# Reshaping a Minibinder Helix against a SnoaL-like Protein

The target is a SnoaL-like protein from Mucilaginibacter; the sequence shown may be one domain of it.

Target sequence: MTTQEIADKFVQHLQAGKFMDAIDDFYADDIVSHEMPGIPNERTEGKAAVRNKSAEWEASVQSINSAEVSDAQVAGNFFSISLKMDVTFKERGQMNIEEIAVYEVKNDKIVSDRFFYSMDM

Starting minibinder, 70 residues: SEEERARRQYREVRAMMEEYMRGQENGEDGEDAFAEFGGVSYRDLMFMMMYLKKQYPALVRQEEEEEEQQ

Modelled complex:
């Protein structure tokens, strides 16, 4: 599959709210996930760890009040999306996520993801 | 009141962020704190803080000034 084909299918999962299926279907077993440099929990290694972290996060969410997931922009074996979400947690309050995610593709699987967001608002 | 709830939320978010940072300074990777906080990551806390600053700028400024005096 081309990187464009992988990206389109992955994005379709996200746009349908199938976040756990997207991990299961598209992430390589040895993926490395990256948050912004220097923050706690910046790096998560392995598909199982990424999946567990996502499952715990979903369990903490009371509602996703709105979500916007862009179509992919592709260059070589990388693609990027923008994501906006308004989230209410069961116990912790509300937040507005606005971020860009960049994904690296090898052997028809995503081998790394990186998230970029402003930390000074 | 709405202001009282926002102040409580600010202080809770700050306390959780401080716990994450304390763990990182001790070489921890934040996994235990993530579980302890029920699946709320440091990234989530940053977005919550930005949300509070946008919605309640005077309150957050007051809280920050009190912290600097300590």
């Amino acid at each position: 599959m081309t990187t464009q084909e992988i990206a389109d299918k992955f994005v379709q999962h996200l746009q349908a709210g199938k976040f756990m299926d997207a991990i299961d279907d598209f992430y390589a077993d040895d993926i490395v996930s990256h948050e912004m440099p220097g923050i706690p929990n910046e790096r998560t290694e392995g598909k199982a760890a990424v999946r567990n972290k996502s499952a715990e996060w979903e369990a903490s969410v009371q509602s996703i009040n709105s979500a916007e997931v862009s179509d992919a922009q592709v260059a070589g074996n990388f693609f990027s999306i923008s994501l906006k979400m308004d989230v209410t947690f069961k116990e912790r309050g509300q937040m507005n996520i606005e971020e860009i995610a960049v994904y690296e593709v090898k052997n028809d699987k995503i081998v790394s993801d990186r998230f970029f967001y402003s930390m000074d608002m | 009141s709405e202001e009282e709830r926002a102040r409580r939320q600010y202080r809770e978010v700050r306390a959780m962020m401080e716990e994450y940072m304390r763990g990182q300074e001790n070489g921890e990777d934040g996994e235990d704190a993530f579980a302890e906080f029920g699946g709320v990551s440091y990234r989530d806390l940053m977005f919550m803080m930005m949300y509070l600053k946008k919605q309640y700028p005077a309150l957050v400024r007051q809280e920050e000034e009190e912290e600097e005096q300590q």

Every structure and every outcome described here was computed, not measured, and any of the predicted effects on binding could be wrong.

## Gly39→Trp + Arg43→Asn

This design joined a substitution in the loop before helix 3 to one on helix 3 itself. Together they were expected to hurt binding badly, and the starting design stayed the current lead. In that lead, the binder's Gly39 only grazed target Glu56, Trp57 and Ser60. Arg43 did much more: it formed salt bridges with target Glu35 and Glu99 and lay against target Tyr117. The altered design had no reliably modelled position on the target, so its new contacts cannot be described. A likely reason for the loss is charge, since asparagine is neutral and cannot pair with two glutamates as arginine does. The bulky tryptophan may also have contributed, and this design cannot separate the two.

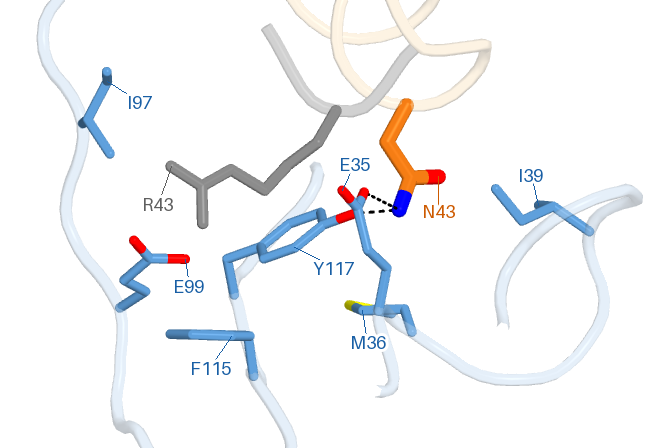
Close-up of Arg43→Asn, with the old side chain in gray, the new one in orange and target residues, including Glu35, Glu99 and Tyr117, in blue. Each close-up shows one of several predicted models, with close polar atoms joined by dashes; the text counts only contacts that most of the models share.

## Ala58→Glu

Here a small residue on helix 4 of the binder became a negatively charged one. Predicted affinity was essentially unchanged, and the substitution was not carried forward. Neither Ala58 nor Glu58 made a lasting contact with the target, which probably explains the neutral result: a side chain that does not reach the partner has little direct say in binding. Elsewhere, the binder's Met17 and Met46 both came to rest against target Met121, but this brought no predicted gain.

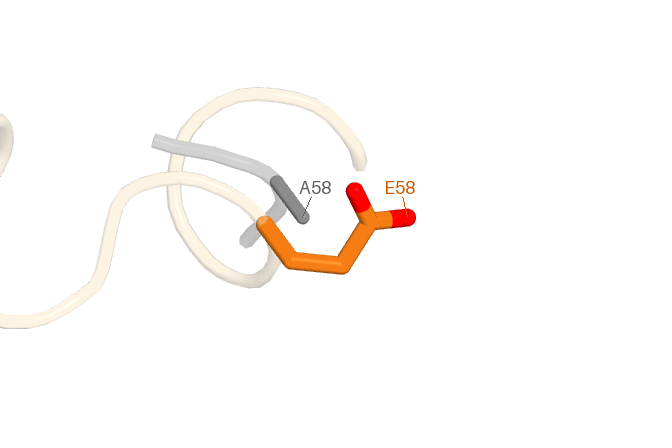
Close-up of Ala58→Glu, where no target residue lies near enough to be drawn.

## Phe34→Leu + Tyr42→Phe

One substitution fell on helix 2 and the other on helix 3. The pair was expected to hurt, so the current lead was kept. The binder's Phe34 had rested on target Lys53 and Glu56; Leu34 made only slight contact with target Asn41 and Lys53. At position 42, phenylalanine stayed against target Ile39 and Pro40, just as tyrosine had. The binder's Phe37 also lost a hydrogen bond that its backbone had made to target Arg92. The smaller, non-aromatic leucine probably covered less of the target surface, although the missing tyrosine hydroxyl could have mattered too.

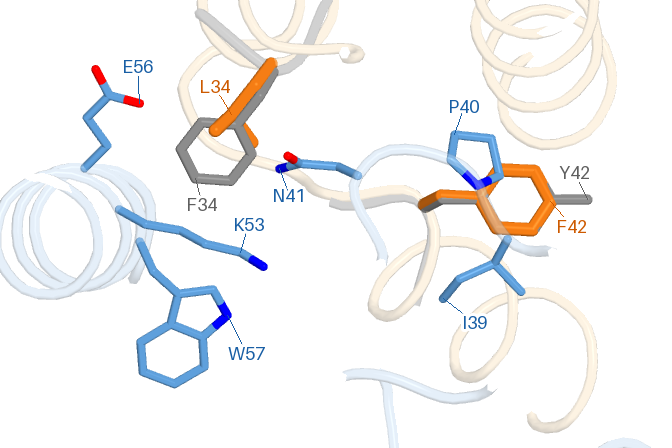
Close-up of Phe34→Leu and Tyr42→Phe, with target Ile39, Pro40, Lys53 and Glu56 among the residues drawn.

## Tyr42→Phe + Phe47→Ile

Tyr42→Phe appeared again, now beside a second substitution on helix 3. Predicted affinity was far lower, and neither change was kept. In the current lead, the binder's Phe47 sat against target Met95, Ile97 and Tyr117, while Tyr42 covered target Ile39 and Pro40. The model gave no trustworthy placement for the altered design, so the fate of these contacts is unknown. Isoleucine is greasy but smaller than phenylalanine and has no aromatic ring, so it may have filled the space among those target residues less well. The pairing leaves the blame shared.

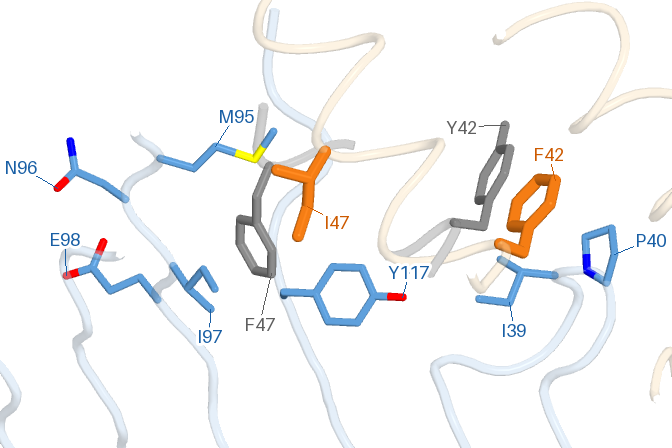
Close-up of Tyr42→Phe and Phe47→Ile, with target Ile39, Pro40, Met95, Ile97 and Tyr117 among the residues drawn.

## Asp44→Gly + Phe47→Met

Both substitutions lay on helix 3. They were expected to hurt severely, and the current lead did not change. The binder's Asp44 had made a hydrogen bond to target Trp57 while touching target Phe89 and Met95. Phe47 had its place against target Met95, Ile97 and Tyr117. No dependable arrangement of the new complex emerged. Glycine has no side chain with which to replace aspartate's hydrogen bond, which may account for part of the loss; the exchange of phenylalanine for flexible methionine may account for the rest.

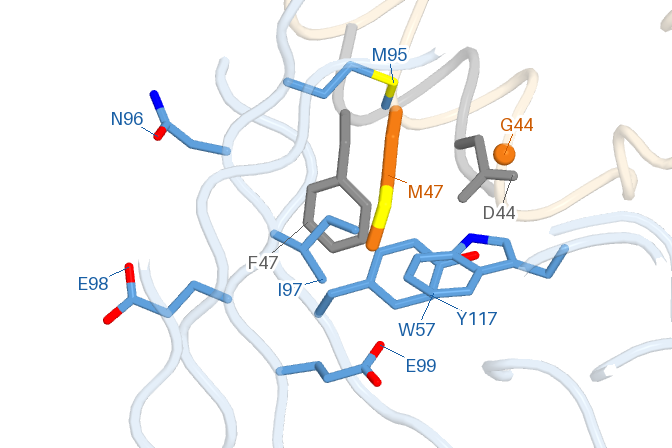
Close-up of Asp44→Gly and Phe47→Met, with target Trp57, Met95, Ile97 and Tyr117 among the residues drawn.

## Tyr42→Trp

This single substitution put a larger aromatic ring on helix 3. It was expected to hurt, and tyrosine was retained. Trp42 still lay against target Ile39 and Pro40, the same two residues that Tyr42 had covered. The binder's Met17 and Met46 also gained contact with target Met121, and Arg43 with target Glu35. The contact lists therefore do not explain the decline. One possibility is that tryptophan was simply too large to sit there comfortably.

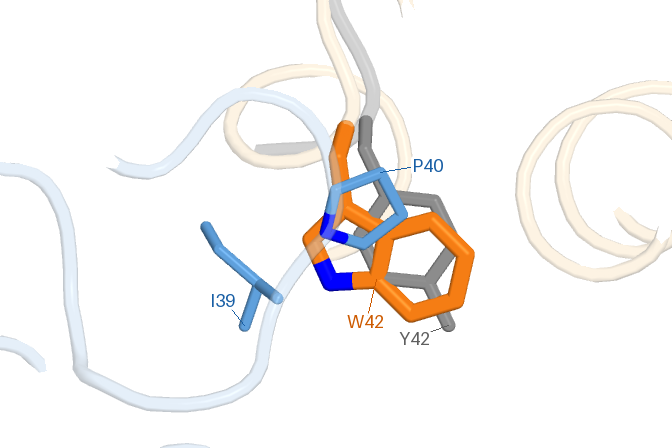
Close-up of Tyr42→Trp beside target Ile39 and Pro40.

## Asp29→Lys

In the loop between helices 1 and 2, a negative side chain became a positive one. Predicted affinity was about the same, and the current lead kept its aspartate. The key contact here ran from backbone to backbone, a hydrogen bond between binder residue 29 and target Asn41, and it survived the reversal of charge. The binder's Gln24 lost its hydrogen bond to the backbone of target Ile39, while Met48 gained contact with target Met95. Because the bond at position 29 did not use the side chain, the change from aspartate to lysine probably mattered little.

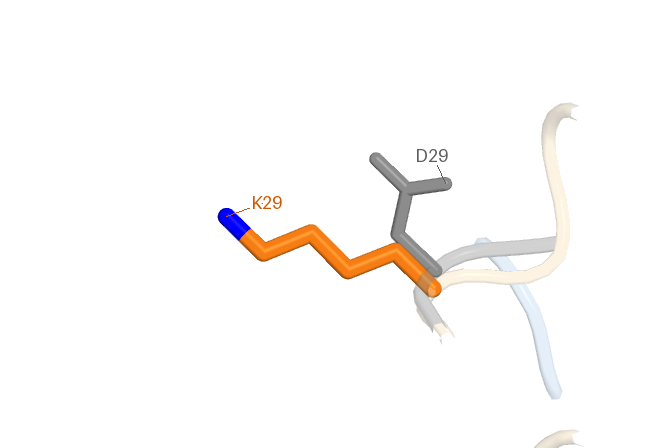
Close-up of Asp29→Lys, where no target residue lies near enough to be drawn.

## Tyr20→Glu + Asp29→Gly

This design changed helix 1 and the loop that follows it. It was expected to hurt, so neither substitution was adopted. The binder's Tyr20 had rested on target Pro40; Glu20 kept that contact and added a hydrogen bond to target Asn41. Gly29, however, had no lasting contact, so the backbone bond to target Asn41 was gone. The binder's Gln24 also lost its hydrogen bonds to the backbone of target Gly38 and Ile39. These losses may have outweighed the one new bond, but the design does not show which substitution caused them.

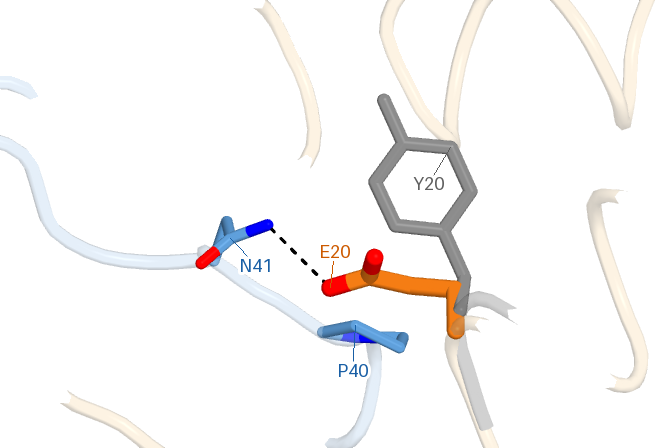
Close-up of Tyr20→Glu, with target Pro40 and Asn41.

## Tyr20→Phe + Asp29→Pro

The same two positions were altered again, with different residues. Predicted affinity was lower, and the current lead stood. Phe20 remained against target Pro40, so removing the tyrosine hydroxyl did not remove the contact. Pro29 lost the backbone hydrogen bond to target Asn41, and Gln24 of the binder lost its bond to the backbone of target Ile39. New contacts from Met17 and Met46 to target Met121, and from Arg43 to target Glu35, did not rescue the design. Proline's rigid backbone may have suited this loop poorly, though the part played by Phe20 remains open.

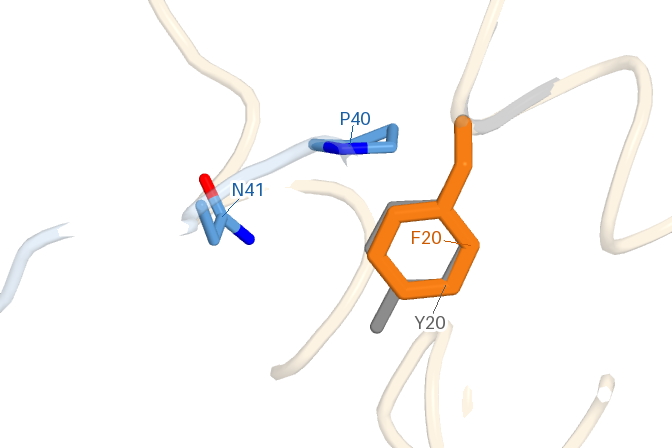
Close-up of Tyr20→Phe, with target Pro40 and Asn41.

## Phe34→Arg + Val40→Trp

One substitution placed a charge on helix 2; the other placed a large ring in the loop before helix 3. Together they were expected to hurt badly, and both were left behind. The binder's Phe34 had covered target Lys53 and Glu56, while Val40 had nestled against target Phe89 and Arg92. The altered complex could not be modelled with confidence, so no new contacts can be assigned. Tryptophan is far bulkier than valine and may not have fitted at position 40, but arginine in place of an aromatic ring could be equally to blame.

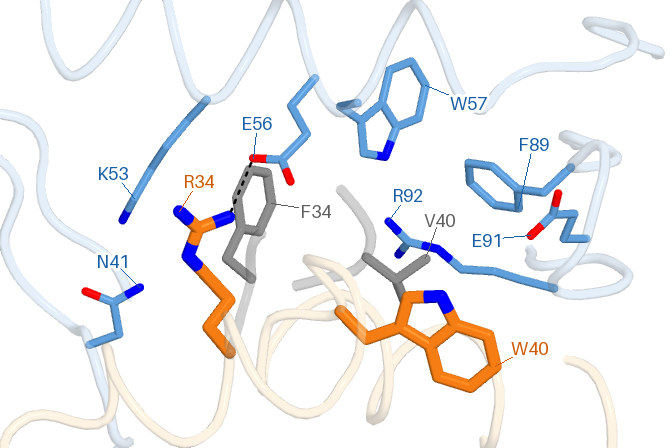
Close-up of Phe34→Arg and Val40→Trp, with target Lys53, Glu56, Phe89 and Arg92 among the residues drawn.

## Phe37→Leu + Phe47→Met

Here one phenylalanine on helix 2 and another on helix 3 were replaced by non-aromatic residues. The design was expected to hurt, and the current lead was unchanged. Leu37 preserved the hydrogen bond from the binder's backbone to target Arg92. Met47 still touched target Met95, Ile97 and Tyr117. Gln24 lost its bond to the backbone of target Ile39, while three binder methionines, at positions 17, 46 and 48, gained contacts. Since the altered positions kept their partners, the contacts offer no clear reason; losing the aromatic ring at position 47 is one candidate.

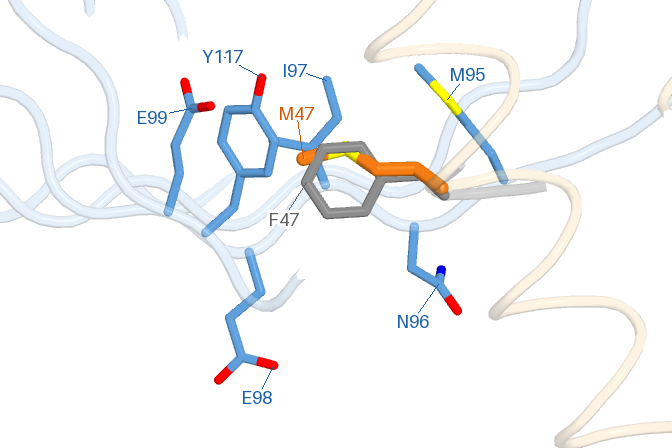
Close-up of Phe47→Met, with target Met95, Ile97 and Tyr117 among the residues drawn.

## Asp29→Asn + Phe47→Gly

This design combined a mild change in the loop after helix 1 with the removal of a whole side chain from helix 3. Predicted affinity was lower, and neither substitution went forward. Asn29 kept the backbone hydrogen bond to target Asn41. At position 47, phenylalanine's contacts with target Met95, Ile97 and Tyr117 disappeared, replaced by a hydrogen bond between the backbones of Gly47 and target Asn96. The loss of a large greasy surface is the likelier reason for the decline, because the loop contact survived.

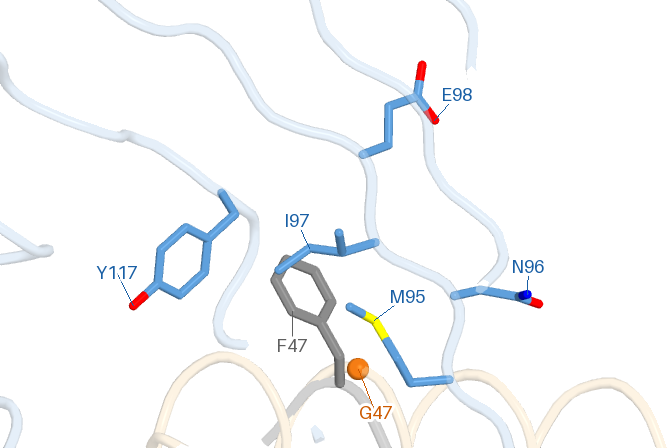
Close-up of Phe47→Gly, with target Met95, Asn96, Ile97 and Tyr117 among the residues drawn.

## Asp32→Glu + Met46→Ile

A conservative change on helix 2 was joined to a swap of one greasy residue for another on helix 3. This design was expected to help, and with both substitutions it became the current lead. Neither Asp32 nor Glu32 had a lasting contact with the target. Met46 had rested on target Tyr117 and Met119, whereas Ile46 lay against target Met119 and Met121. The binder's Met17 also reached target Met121, and Phe47 reached target Glu98, although Gln24 lost its bond to the backbone of target Ile39. Isoleucine's compact, greasy side chain may have suited the two target methionines, but the contribution of Glu32 was not tested separately.

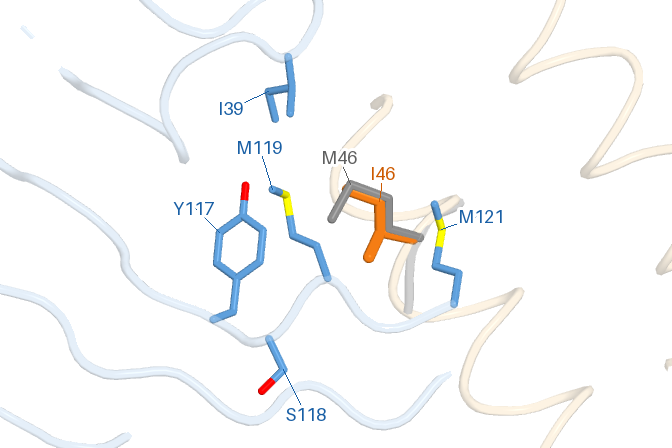
Close-up of Met46→Ile, with target Tyr117, Met119 and Met121 among the residues drawn.

## Met17→Leu + Phe47→His

Starting from the lead with Glu32 and Ile46, this design altered helix 1 and helix 3. Predicted affinity was far lower, so both residues stayed as they were. Leu17 lost the contact that Met17 had made with target Met121. His47, by contrast, stayed near target Met95, Ile97 and Tyr117 and gained hydrogen bonds to target Glu99 and to the backbone of target Asn96. More polar bonds did not mean better predicted binding. Histidine's polarity may be a poor match for a largely greasy site, though Leu17 could share the blame.

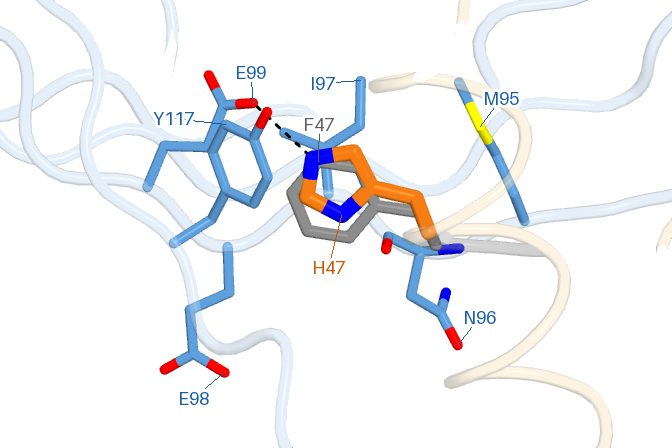
Close-up of Phe47→His, with target Met95, Asn96, Glu99 and Tyr117 among the residues drawn.

## Asp29→Gln + Asp44→Val

Two aspartates, one in the loop after helix 1 and one on helix 3, lost their charge. The pair was expected to hurt severely, and the current lead held. Gln29 barely met target Asn41, where the binder's backbone had previously formed hydrogen bonds. Val44 still touched target Trp57, Phe89 and Met95 but could not replace aspartate's hydrogen bond to Trp57. That missing polar partner may be an important part of the loss, although the weakened loop contact prevents a firm assignment.

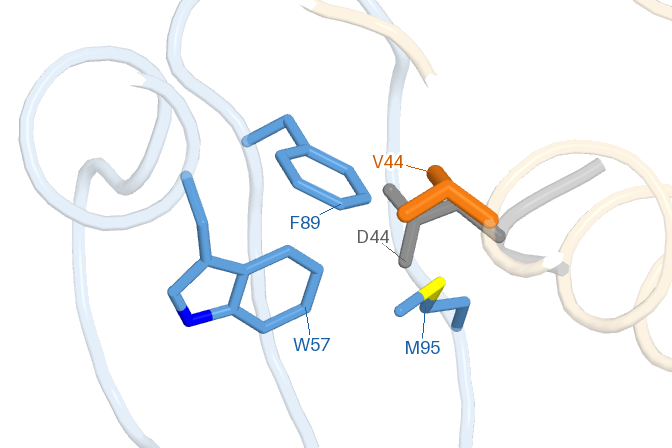
Close-up of Asp44→Val, with target Trp57, Phe89 and Met95.

## Ile46→Leu

This substitution tested a close relative of isoleucine at the same place on helix 3. It was expected to hurt, and Ile46 remained in the lead. Leu46 touched the same target residues, Met119 and Met121, while the binder's nearby Met50 lost its contact with target Met121. The two side chains are equally greasy and nearly equal in size, so their different branching may be what mattered. The contacts alone do not settle it.

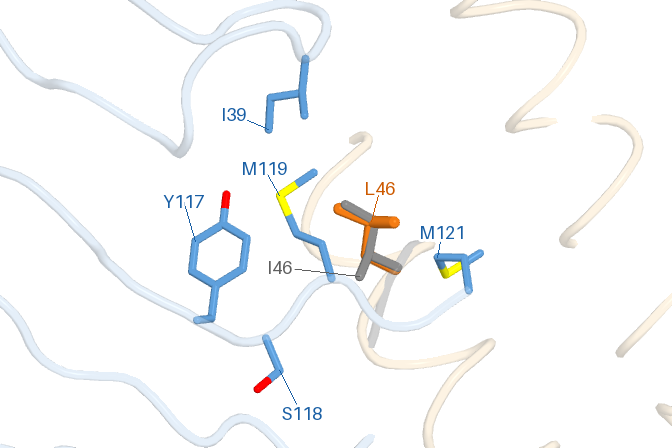
Close-up of Ile46→Leu, with target Tyr117, Met119 and Met121 among the residues drawn.

## Gln24→Val + Met48→Gln

This design removed a polar side chain from helix 1 and introduced one on helix 3. Predicted affinity was about the same, and the current lead was kept. Val24 stayed against target Pro40 but lost glutamine's hydrogen bond to the backbone of target Gly38. Gln48 kept its contact with target Phe89 and gained hydrogen bonds to target Arg92, at both its side chain and its backbone. Contacts from the binder's Met16, Phe34 and Phe37 were lost, while Asp44 gained a salt bridge with target Arg92. Gains and losses may have roughly balanced, so the result does not show that either substitution is neutral alone.

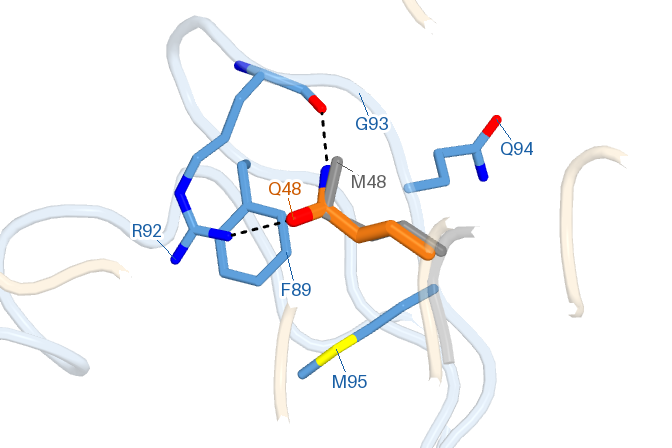
Close-up of Met48→Gln, with target Phe89, Arg92 and Met95 among the residues drawn.

## Tyr42→Met

Position 42 on helix 3 now received a flexible, non-aromatic side chain. This single substitution was expected to hurt badly, and tyrosine stayed. Met42 still touched target Ile39 and Pro40, so the list of partners did not change. What did change was the chemistry: methionine has neither tyrosine's ring nor its hydroxyl. The loss of the ring is a plausible reason for the drop, since aromatic side chains often suit proline.

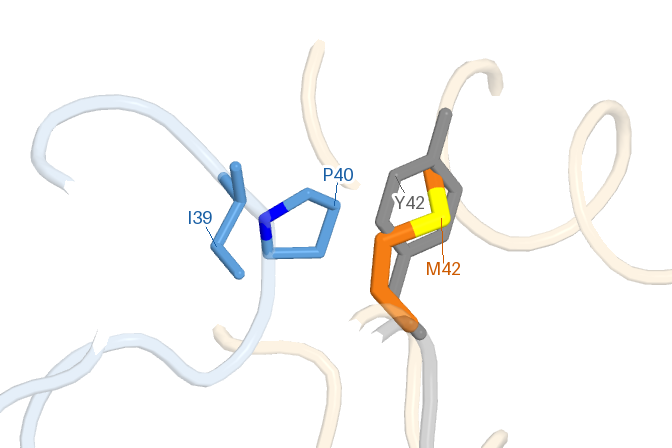
Close-up of Tyr42→Met beside target Ile39 and Pro40.

## Met50→Gln

Near the end of the binding face of helix 3, a greasy side chain became a polar one of similar length. The substitution was expected to help, and the resulting design, which also carried Glu32 and Ile46, became the current lead. Met50 had lain against target Ser118, Asp120 and Met121. Gln50 instead formed hydrogen bonds from its side chain to the backbone of target Ser118 and Asp120. The binder's Arg43 lost some contact with target Glu35 but kept its salt bridge there. Glutamine probably suited this loop because it could satisfy polar backbone groups that methionine could not.

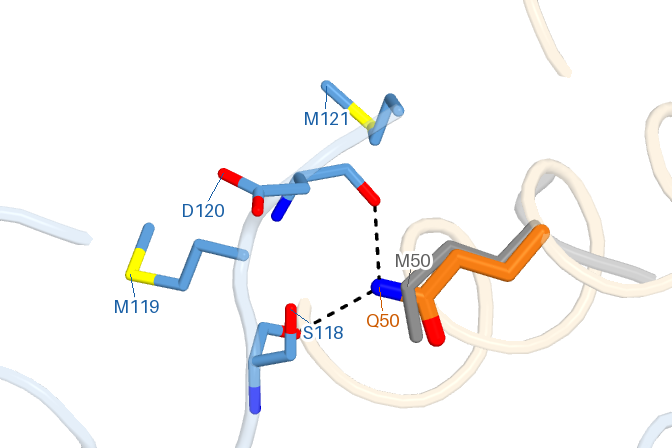
Close-up of Met50→Gln, with target Ser118, Asp120 and Met121 among the residues drawn.

## The best design

The last lead was the best overall. It differed from the starting design by Asp32→Glu, Met46→Ile and Met50→Gln, and its predicted affinity was far higher.

Best design: SEEERARRQYREVRAMMEEYMRGQENGEDGEEAFAEFGGVSYRDLIFMMQYLKKQYPALVRQEEEEEEQQ

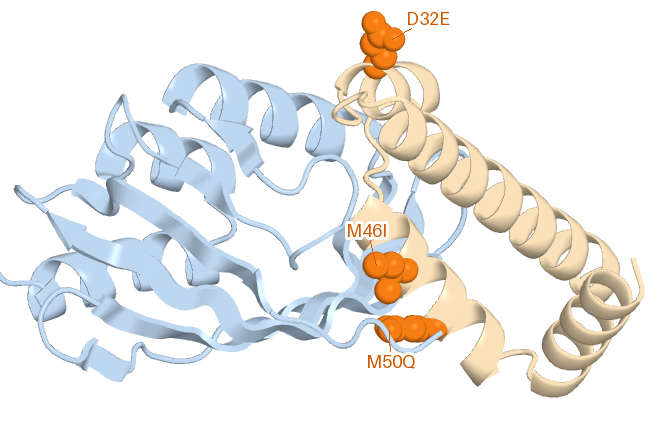
The whole complex, with the target in pale blue, the binder in pale orange and the side chains that differ from the start as orange spheres.

## What this target wants from a binder

The predictions favor a binder whose helix 3 carries most of the interface. At position 42 they favor tyrosine against target Ile39 and Pro40: tryptophan and methionine each looked worse alone, while phenylalanine was tried only in pairs. At position 47 they favor phenylalanine among target Met95, Ile97 and Tyr117. Isoleucine, methionine, glycine and histidine all appeared in poorer designs, but always with a second substitution.

Charge and polarity seem to matter at particular places. Arg43 is well matched to target Glu35 and Glu99, and Asp44 to target Trp57, so keeping both is the cautious choice, although neither was tested alone. Gln50 has firmer support as a single substitution, offering hydrogen bonds to the backbone of target Ser118 and Asp120. Beside it, Ile46 is favored against target Met119 and Met121; leucine looked worse there, while the gain over methionine came together with Glu32.

Around this core, the predictions favor keeping Phe34 over target Lys53 and Glu56, and Tyr20 over target Pro40, with the caution that their replacements were tested only in pairs. Position 29 seems to need its backbone bond to target Asn41 more than a particular charge, since lysine was tolerated. Glycine, proline and glutamine lost that bond in designs that fared worse, but other changes accompanied them.

The main things to avoid are shrinking the aromatic residues, removing the charged partners on helix 3, and assuming that an added hydrogen bond must help. Nor does keeping the same contacts guarantee the same predicted affinity, as the substitutions at positions 42 and 46 showed.